A tryptophan, the bulkiest of the amino acids, sat among arginines, leucines and alanines in the helical site at the center of this design run. The target was a DUF2384 domain-containing protein from Rhodanobacteraceae, possibly just one domain of it, and the starting design was a helical minibinder of 82 residues.

Target sequence: MNAIEEGVLSMHNSESFKHMGARLEELHAAREQAAFAAFSMLEERWNEFSDMLIIGLGDRTRAVWWMCTRQRSLEGKNAYQVIADGEQDRLWDVVEDLCGTQEC

Starting binder: MPKTKEEVLEEIIQGLRENKEEIVEAMMESEEAFDEVMEEIKEKFRENGIDPEENPLYMLQILDDLIDNDELAAKLKKKAEQ

Modelled complex:
Amino acid sequence: MNAIEEGVLSMHNSESFKHMGARLEELHAAREQAAFAAFSMLEERWNEFSDMLIIGLGDRTRAVWWMCTRQRSLEGKNAYQVIADGEQDRLWDVVEDLCGTQEC
Amino acid sequence: MPKTKEEVLEEIIQGLRENKEEIVEAMMESEEAFDEVMEEIKEKFRENGIDPEENPLYMLQILDDLIDNDELAAKLKKKAEQ
Repeated sequence: MNAIEEGVLSMHNSESFKHMGARLEELHAAREQAAFAAFSMLEERWNEFSDMLIIGLGDRTRAVWWMCTRQRSLEGKNAYQVIADGEQDRLWDVVEDLCGTQEC
Repeated sequence: MPKTKEEVLEEIIQGLRENKEEIVEAMMESEEAFDEVMEEIKEKFRENGIDPEENPLYMLQILDDLIDNDELAAKLKKKAEQ
């Protein structure tokens, strides 16, 4: 198969990319469901912190994703990793400083 | 001493990584295949005494790995070049 035919086959893989895109959307949806479920557990177990984070970021969805995102202020860990390491006081201080740039 | 939840999670992740291309290919075949693979991942947690419904953080970490993995990106790139 020559390079031109391979390029045409790659371009004509649009149906394969649509199918693959649908499966990737399902992966993202499952990840989103897990992220929101984890945040619900955080709200139940440490509501003072989750409330502060929501206020500091402006909405709950941003707080959900902030918890899952690696942060420079957390030395490249996400907030759930910091909690797992037993460093909840440090996490509190970081979010308190985040709220200090906005009135909390 | 019994394994920690973190040790069990790492073993599951390592097993998924070793077979990741086959797992991702199966997940991409159909909605039914996707659901079967998702249930198989959950059953691996249950076999190790971890309820995936009570431990959403473990599912989040697995799914993070599947979505952002360089191996998936490399496979899609390689397929596009063929």

Every structure and binding outcome here was computed, and nothing was measured in a lab. A script chose the changes, and each variant was compared with its parent, the best design up to that point. The starting design had no reliable predicted pose on the target.

## Variant 1: E31N+F34Y

Computed against the parent, E31N+F34Y was negative for binding. Both changes lay in the binder's second helix, one removing a negative charge and the other adding a hydroxyl to an aromatic ring. Neither design docked convincingly, so contacts could not explain the loss, and neither change could be singled out.

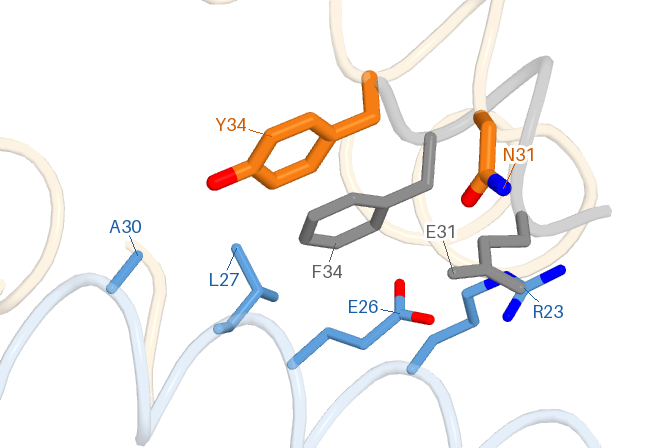
E31N+F34Y near target Arg23, Glu26, Leu27 and Ala30, with old side chains in gray, new ones in orange and target residues in blue. Dashes in these pictures mark polar contacts in a single prediction; the text follows the consensus of the predictions, so the two can differ.

## Variant 2: F34A

For F34A, predicted binding to the target was lower. Cutting binder Phe34 down to a methyl group removed a broad nonpolar surface from the second helix. That surface may have been useful, but the pose was still too uncertain to show how.

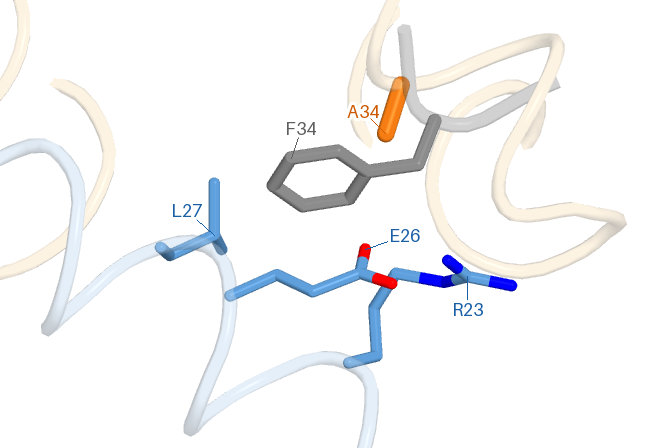
F34A with target Arg23, Glu26 and Leu27.

## Variant 3: M28L

The call for M28L was that predicted binding went up. A credible pose appeared, with the new leucine in the binder's first helix resting against target Arg23 and Leu24. Leucine is less flexible than methionine and may have fitted more readily against that leucine and the arginine's hydrocarbon stem. This variant became the parent.

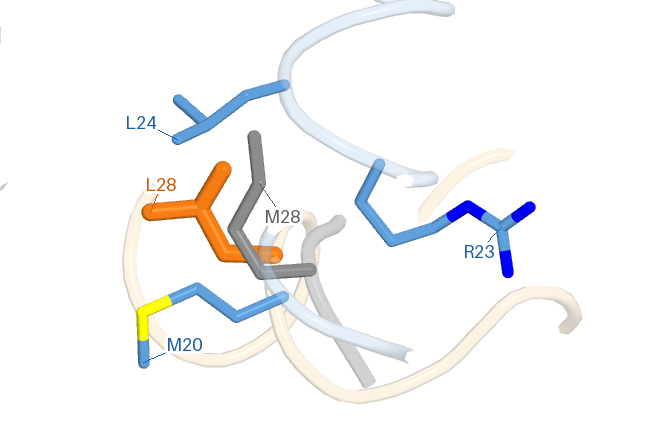
M28L with target Met20, Arg23 and Leu24, the old binder laid onto the new pose.

## Variant 4: L28E

From what the model said, L28E likely diminished binding. Binder Leu28 had leaned on target Arg23 and Leu24, and with glutamate there the pose became uncertain again. An acid beside an arginine can look attractive, but this spot seemed to favor nonpolar contact.

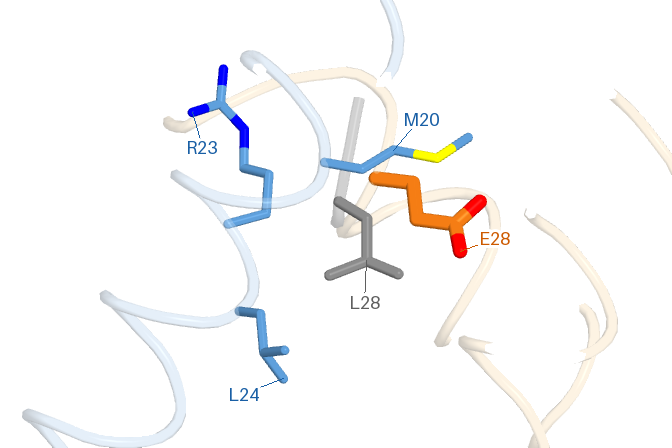
L28E with target Met20, Arg23 and Leu24.

## Variant 5: L63Q

Modelling of L63Q against the target placed it far below the parent. Leu63, in the binder's third helix, had nestled against target Ala30 and Arg31, and the variant had no dependable pose. Glutamine is similar in size, so the likely problem was its polar amide, which is costly to bury without hydrogen-bond partners.

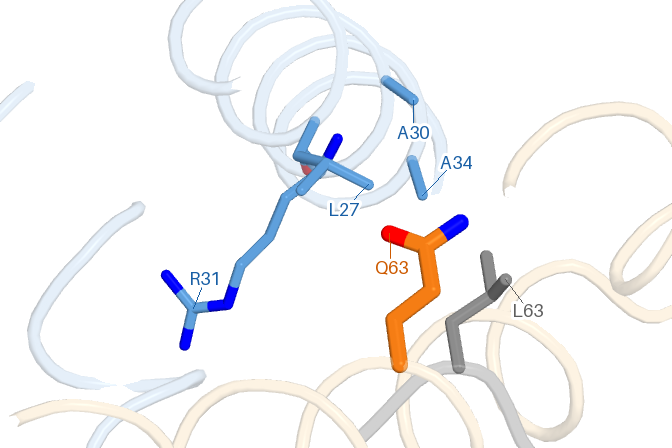
L63Q with target Leu27, Ala30, Arg31 and Ala34.

## Variant 6: M27E

Computed against the parent, M27E was strongly negative for binding. Met27, in the binder's first helix, had only grazed target Arg23 and Leu27, yet the model could no longer place the binder reliably. Such light contact hardly explained so large a drop. Perhaps the charge was unwelcome near the target's leucine, or the methionine also supported the binder's own fold.

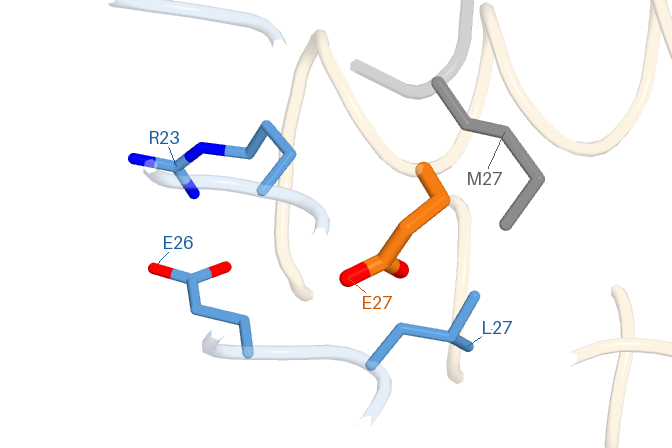
M27E with target Arg23, Glu26 and Leu27.

## Variant 7: E25L

For E25L, modelled binding was lower. Glu25, also in the binder's first helix, had no lasting contact with the target, but leucine there left the pose unresolved. The contacts offered no explanation, though a greasy side chain is often a poor replacement for a charge that faces water.

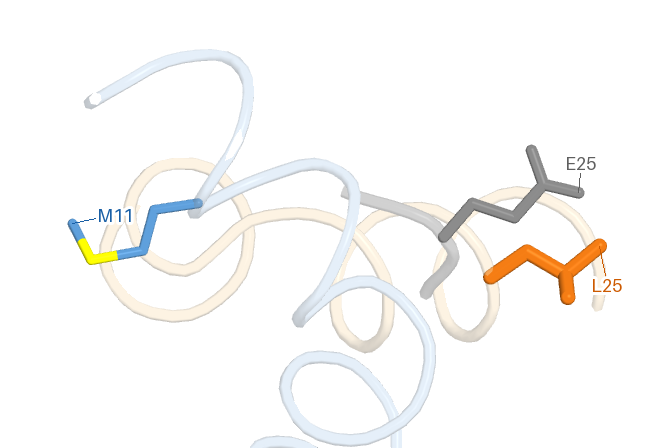
E25L with target Met11.

## Variant 8: L57V

On L57V, the prediction was that binding went up. Leu57, in the binder's third helix, had touched target Ala38 and Tyr80, while the shorter valine touched only Tyr80. Losing a contact did not explain the gain, although a smaller side chain may have let the helix settle more comfortably. Val57 was carried forward.

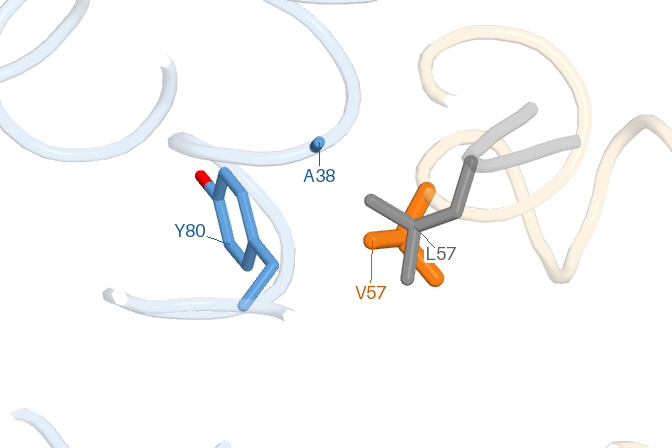
L57V with target Ala38 and Tyr80.

## Variant 9: E31M

According to the model, E31M likely weakened binding. Binder Glu31 had lain against target Arg23. Methionine kept that contact and also reached target Glu26, while binder Val57 picked up target Ala38. The extra contacts did not pay off, possibly because a negative charge suited the arginine's surroundings better than a nonpolar chain did.

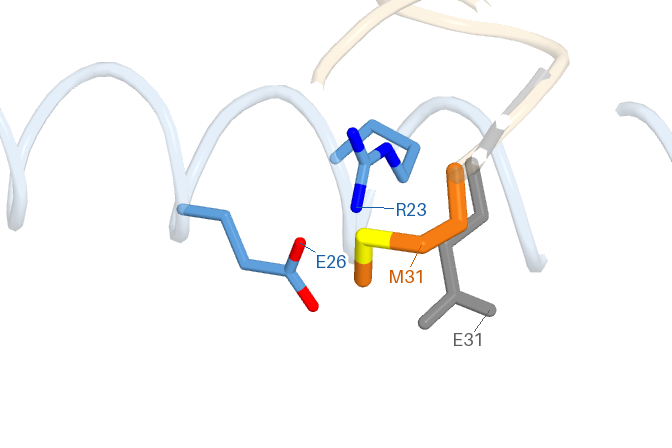
E31M with target Arg23 and Glu26.

## Variant 10: L72N

The prediction for L72N placed it below the parent. Leu72, in the binder's third helix, had met target Leu24, whereas asparagine made no consistent contact. Losing that leucine pairing was a plausible cause, and asparagine is also a poorer helix former.

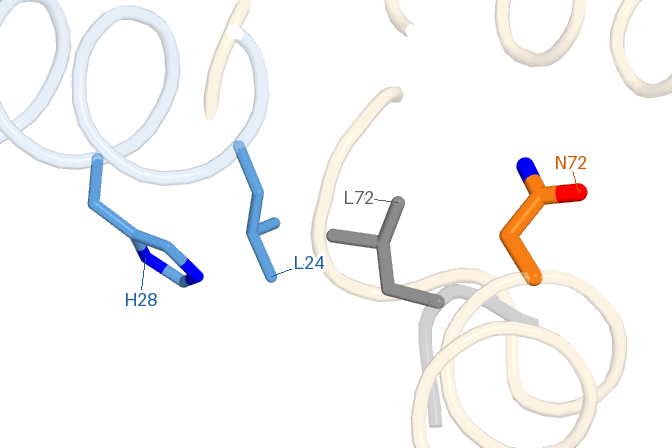
L72N with target Leu24 and His28.

## Variant 11: D70Y

Computed against the parent, D70Y was positive for binding. Asp70, in the binder's third helix, had made no regular contact. Tyrosine spread across target Met20, Arg23, Leu24 and Leu27 and formed a hydrogen bond to the backbone of Met20. Its ring appeared to suit this largely nonpolar patch, with the hydroxyl finding a polar partner.

The pose shifted too. Binder Asp64, Leu66 and Glu71 gained contacts with target Arg31, Leu27 and Leu24, respectively. Binder Leu28 left target Arg23 and Leu24, and binder Lys79 left target Met20. This became the new parent.

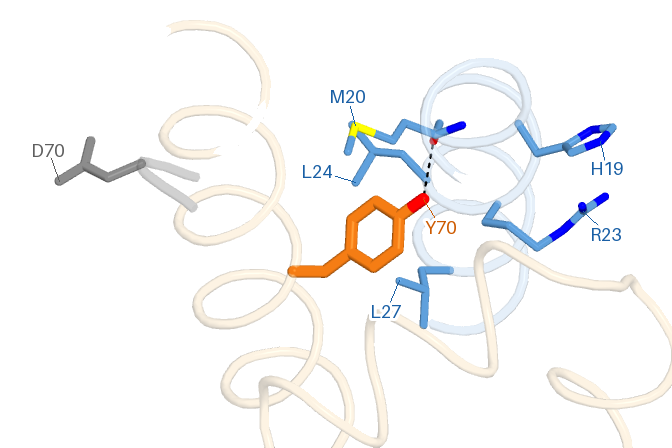
D70Y with target Met20, Arg23, Leu24 and Leu27, the old binder laid onto the new pose.

## Variant 12: L60I

For L60I, predicted binding held about steady. Leu60, in the binder's third helix, had touched target Arg31, Ala34, Ala35, Cys68 and Tyr80. Isoleucine kept only the two alanines, while binder Pro56 gained contact with target Ala34. The pocket seemed to tolerate either nonpolar shape, and with no clear gain the parent kept Leu60.

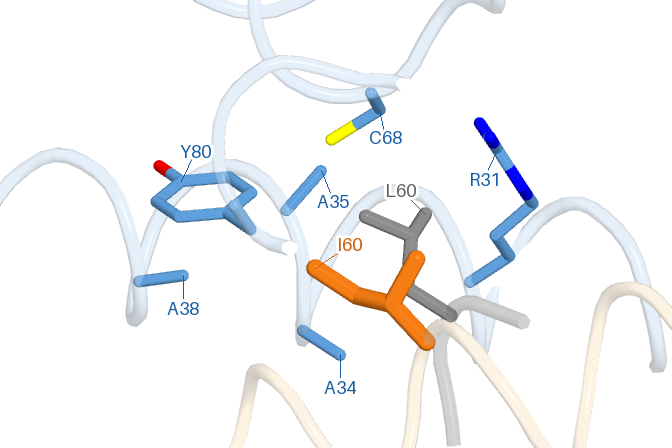
L60I with target Arg31, Ala34, Ala35, Cys68 and Tyr80.

## Variant 13: L28M

The model's call for L28M was that binding went up. In the shifted pose, binder Leu28 lay against target Ser16 and Met20. Methionine touched only Met20, and binder Pro56 gained target Ala34.

This undid the earlier M28L change, but the position now had different neighbors. A flexible methionine may have suited the new setting better, though the contacts alone did not establish why. Met28 was carried forward.

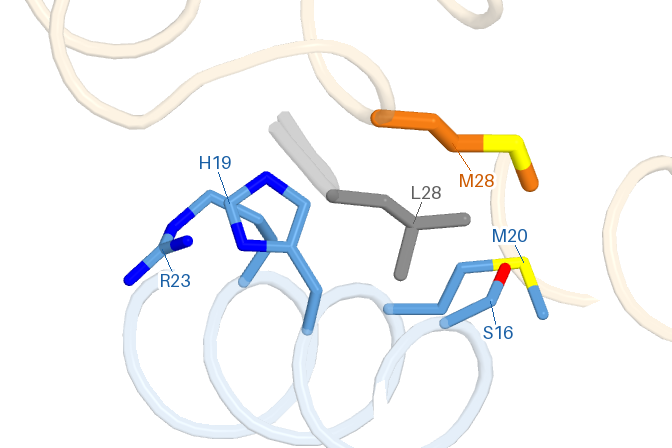
L28M with target Ser16, His19, Met20 and Arg23.

## Variant 14: S30A+E71F

From what the model said, S30A+E71F likely diminished binding sharply. Ser30, in a binder loop, had only brushed target Arg23, and Glu71, in the binder's third helix, had rested on target Leu24. The variant had no trustworthy pose. Phenylalanine may have crowded the interface, or losing the serine may have disturbed the loop, but the two effects could not be separated.

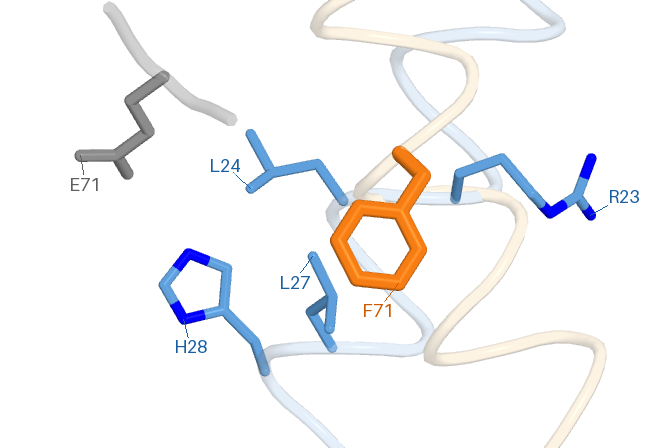
E71F with target Arg23, Leu24, Leu27 and His28, the variant laid onto the earlier design's pose.

## Variant 15: E31D+E71D

Modelling put E31D+E71D below the parent. Each change kept the charge but shortened the side chain by one carbon. Binder Glu31 had lain along target Arg23, close to the like charge of target Glu26, whereas Asp31 formed a salt bridge with Arg23. Binder Asp71 only skimmed target Leu24, on which the glutamate had rested.

Elsewhere, binder Pro56 and Leu60 lost contact with target Ala34, and binder Asp35 was no longer close to target Glu26. Lost packing may have outweighed the more favorable charges, though this variant could not show which change was responsible.

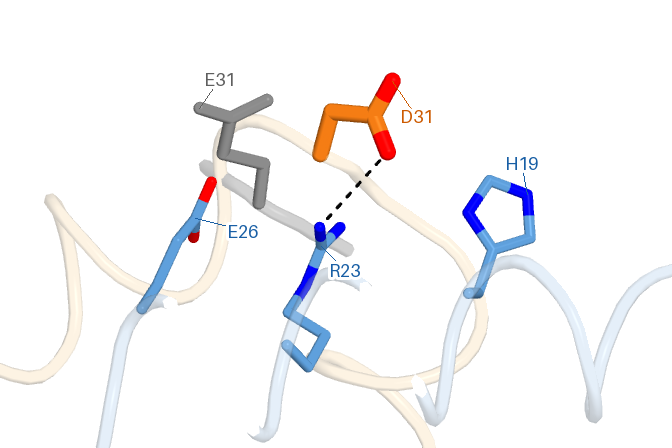
E31D with target His19, Arg23 and Glu26.

## Variant 16: L60Y+D68E

Computed against the parent, L60Y+D68E was positive for binding. Both changes lay in the binder's third helix. Tyr60 kept the leucine's contacts with target Arg31, Ala35 and Cys68, gave up Ala34 and Tyr80, and reached the site's tryptophan, Trp65. Binder Asp68 had lightly touched target Arg70, while Glu68 had no persistent contact.

Contact between the aromatic side chains could have helped, as could glutamate's greater preference for helices. Neither change was tested alone, and both were carried forward.

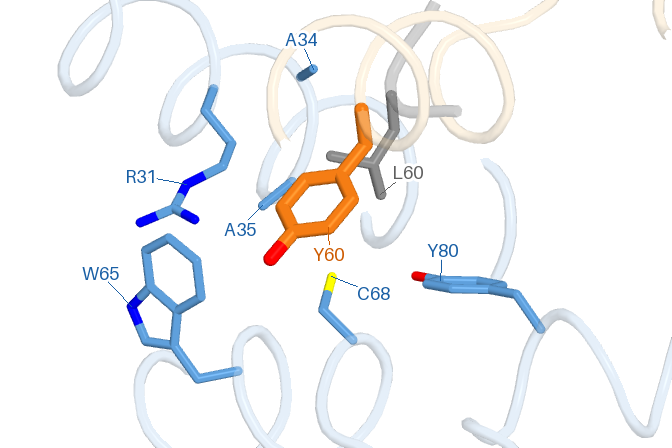
L60Y with target Arg31, Ala35, Trp65, Cys68 and Tyr80.

## Variant 17: Y60L+Y70L

For Y60L+Y70L, predicted binding was lower. Binder Leu60 regained target Ala34 and Tyr80 but lost Trp65. Binder Leu70 still touched target Met20, Arg23 and Leu24, but lacked the tyrosine's contact with Leu27 and its backbone hydrogen bond.

Binder Ala74 gained target Met20, binder Glu31 lost target Arg23, and binder Asp35 was no longer near target Glu26. The result suggested that the tyrosines together offered more than plain hydrophobic bulk, without showing how much each contributed.

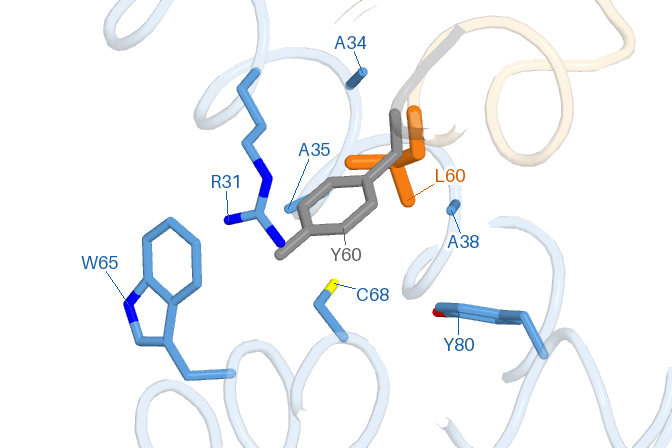
Y60L with target Arg31, Ala34, Trp65, Cys68 and Tyr80.

## Variant 18: E31D

The call for E31D alone was that predicted binding went down. In place of the glutamate's packing against target Arg23, binder Asp31 made a salt bridge with that arginine and a hydrogen bond to target His19. Binder Asp35 also lost its like-charge encounter with target Glu26.

All of that looked favorable, so the contacts did not explain the outcome. Exposed polar bonds compete with water, and aspartate is less comfortable in a helix than glutamate, which may have tipped the balance. The parent kept Glu31.

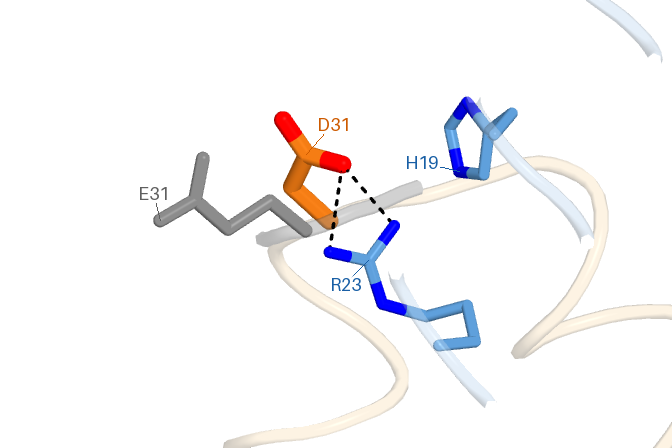
E31D with target His19 and Arg23.

## The best design

Variant 16 was the best overall, differing from the start by L57V+L60Y+D68E+D70Y. Its predicted binding was far better than that of the starting design, and its interface was modelled with confidence.

Final binder: MPKTKEEVLEEIIQGLRENKEEIVEAMMESEEAFDEVMEEIKEKFRENGIDPEENPVYMYQILDDLIENYELAAKLKKKAEQ

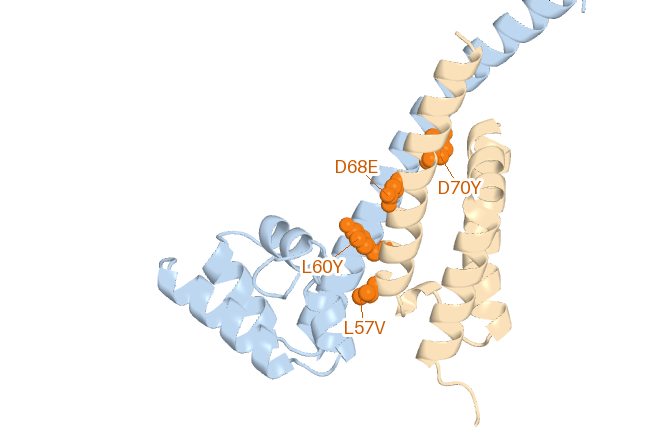
The whole final complex, with the target in pale blue, the binder in pale orange and the side chains that differ from the start as orange spheres.

## What the target wanted

The predictions favored a binder whose third helix laid mostly nonpolar side chains along the target's helical face. Binder Tyr70 covered the patch from target Met20 to Leu27 and added a backbone hydrogen bond. Binder Tyr60 reached target Trp65, though its benefit was only seen alongside D68E. Between them, binder Leu63 met target Ala30 and Arg31, Ile67 met target Leu27, His28 and Arg31, and Asp64 formed a salt bridge with target Arg31. At one end, compact binder Pro56 lay against target alanines and Met41, and Val57, preferred over leucine, met target Tyr80.

From the other helices, the predictions favored nonpolar side chains at binder positions 27 and 28, with methionines facing target Leu27 and Met20 in the final pose. Binder Phe34, preferred over alanine, lay across target Arg23, Glu26 and Leu27. Beside target Arg23, binder position 31 did better with glutamate than with methionine or aspartate, suggesting that both charge and length mattered.

The changes to avoid, by these predictions, were polar or charged replacements at binder positions 27, 28, 63 and 72, and leucine in place of Glu25. Extra contacts, even a new salt bridge, were no guarantee of better predicted binding, and a preference found in one pose needed checking again once the binder had shifted.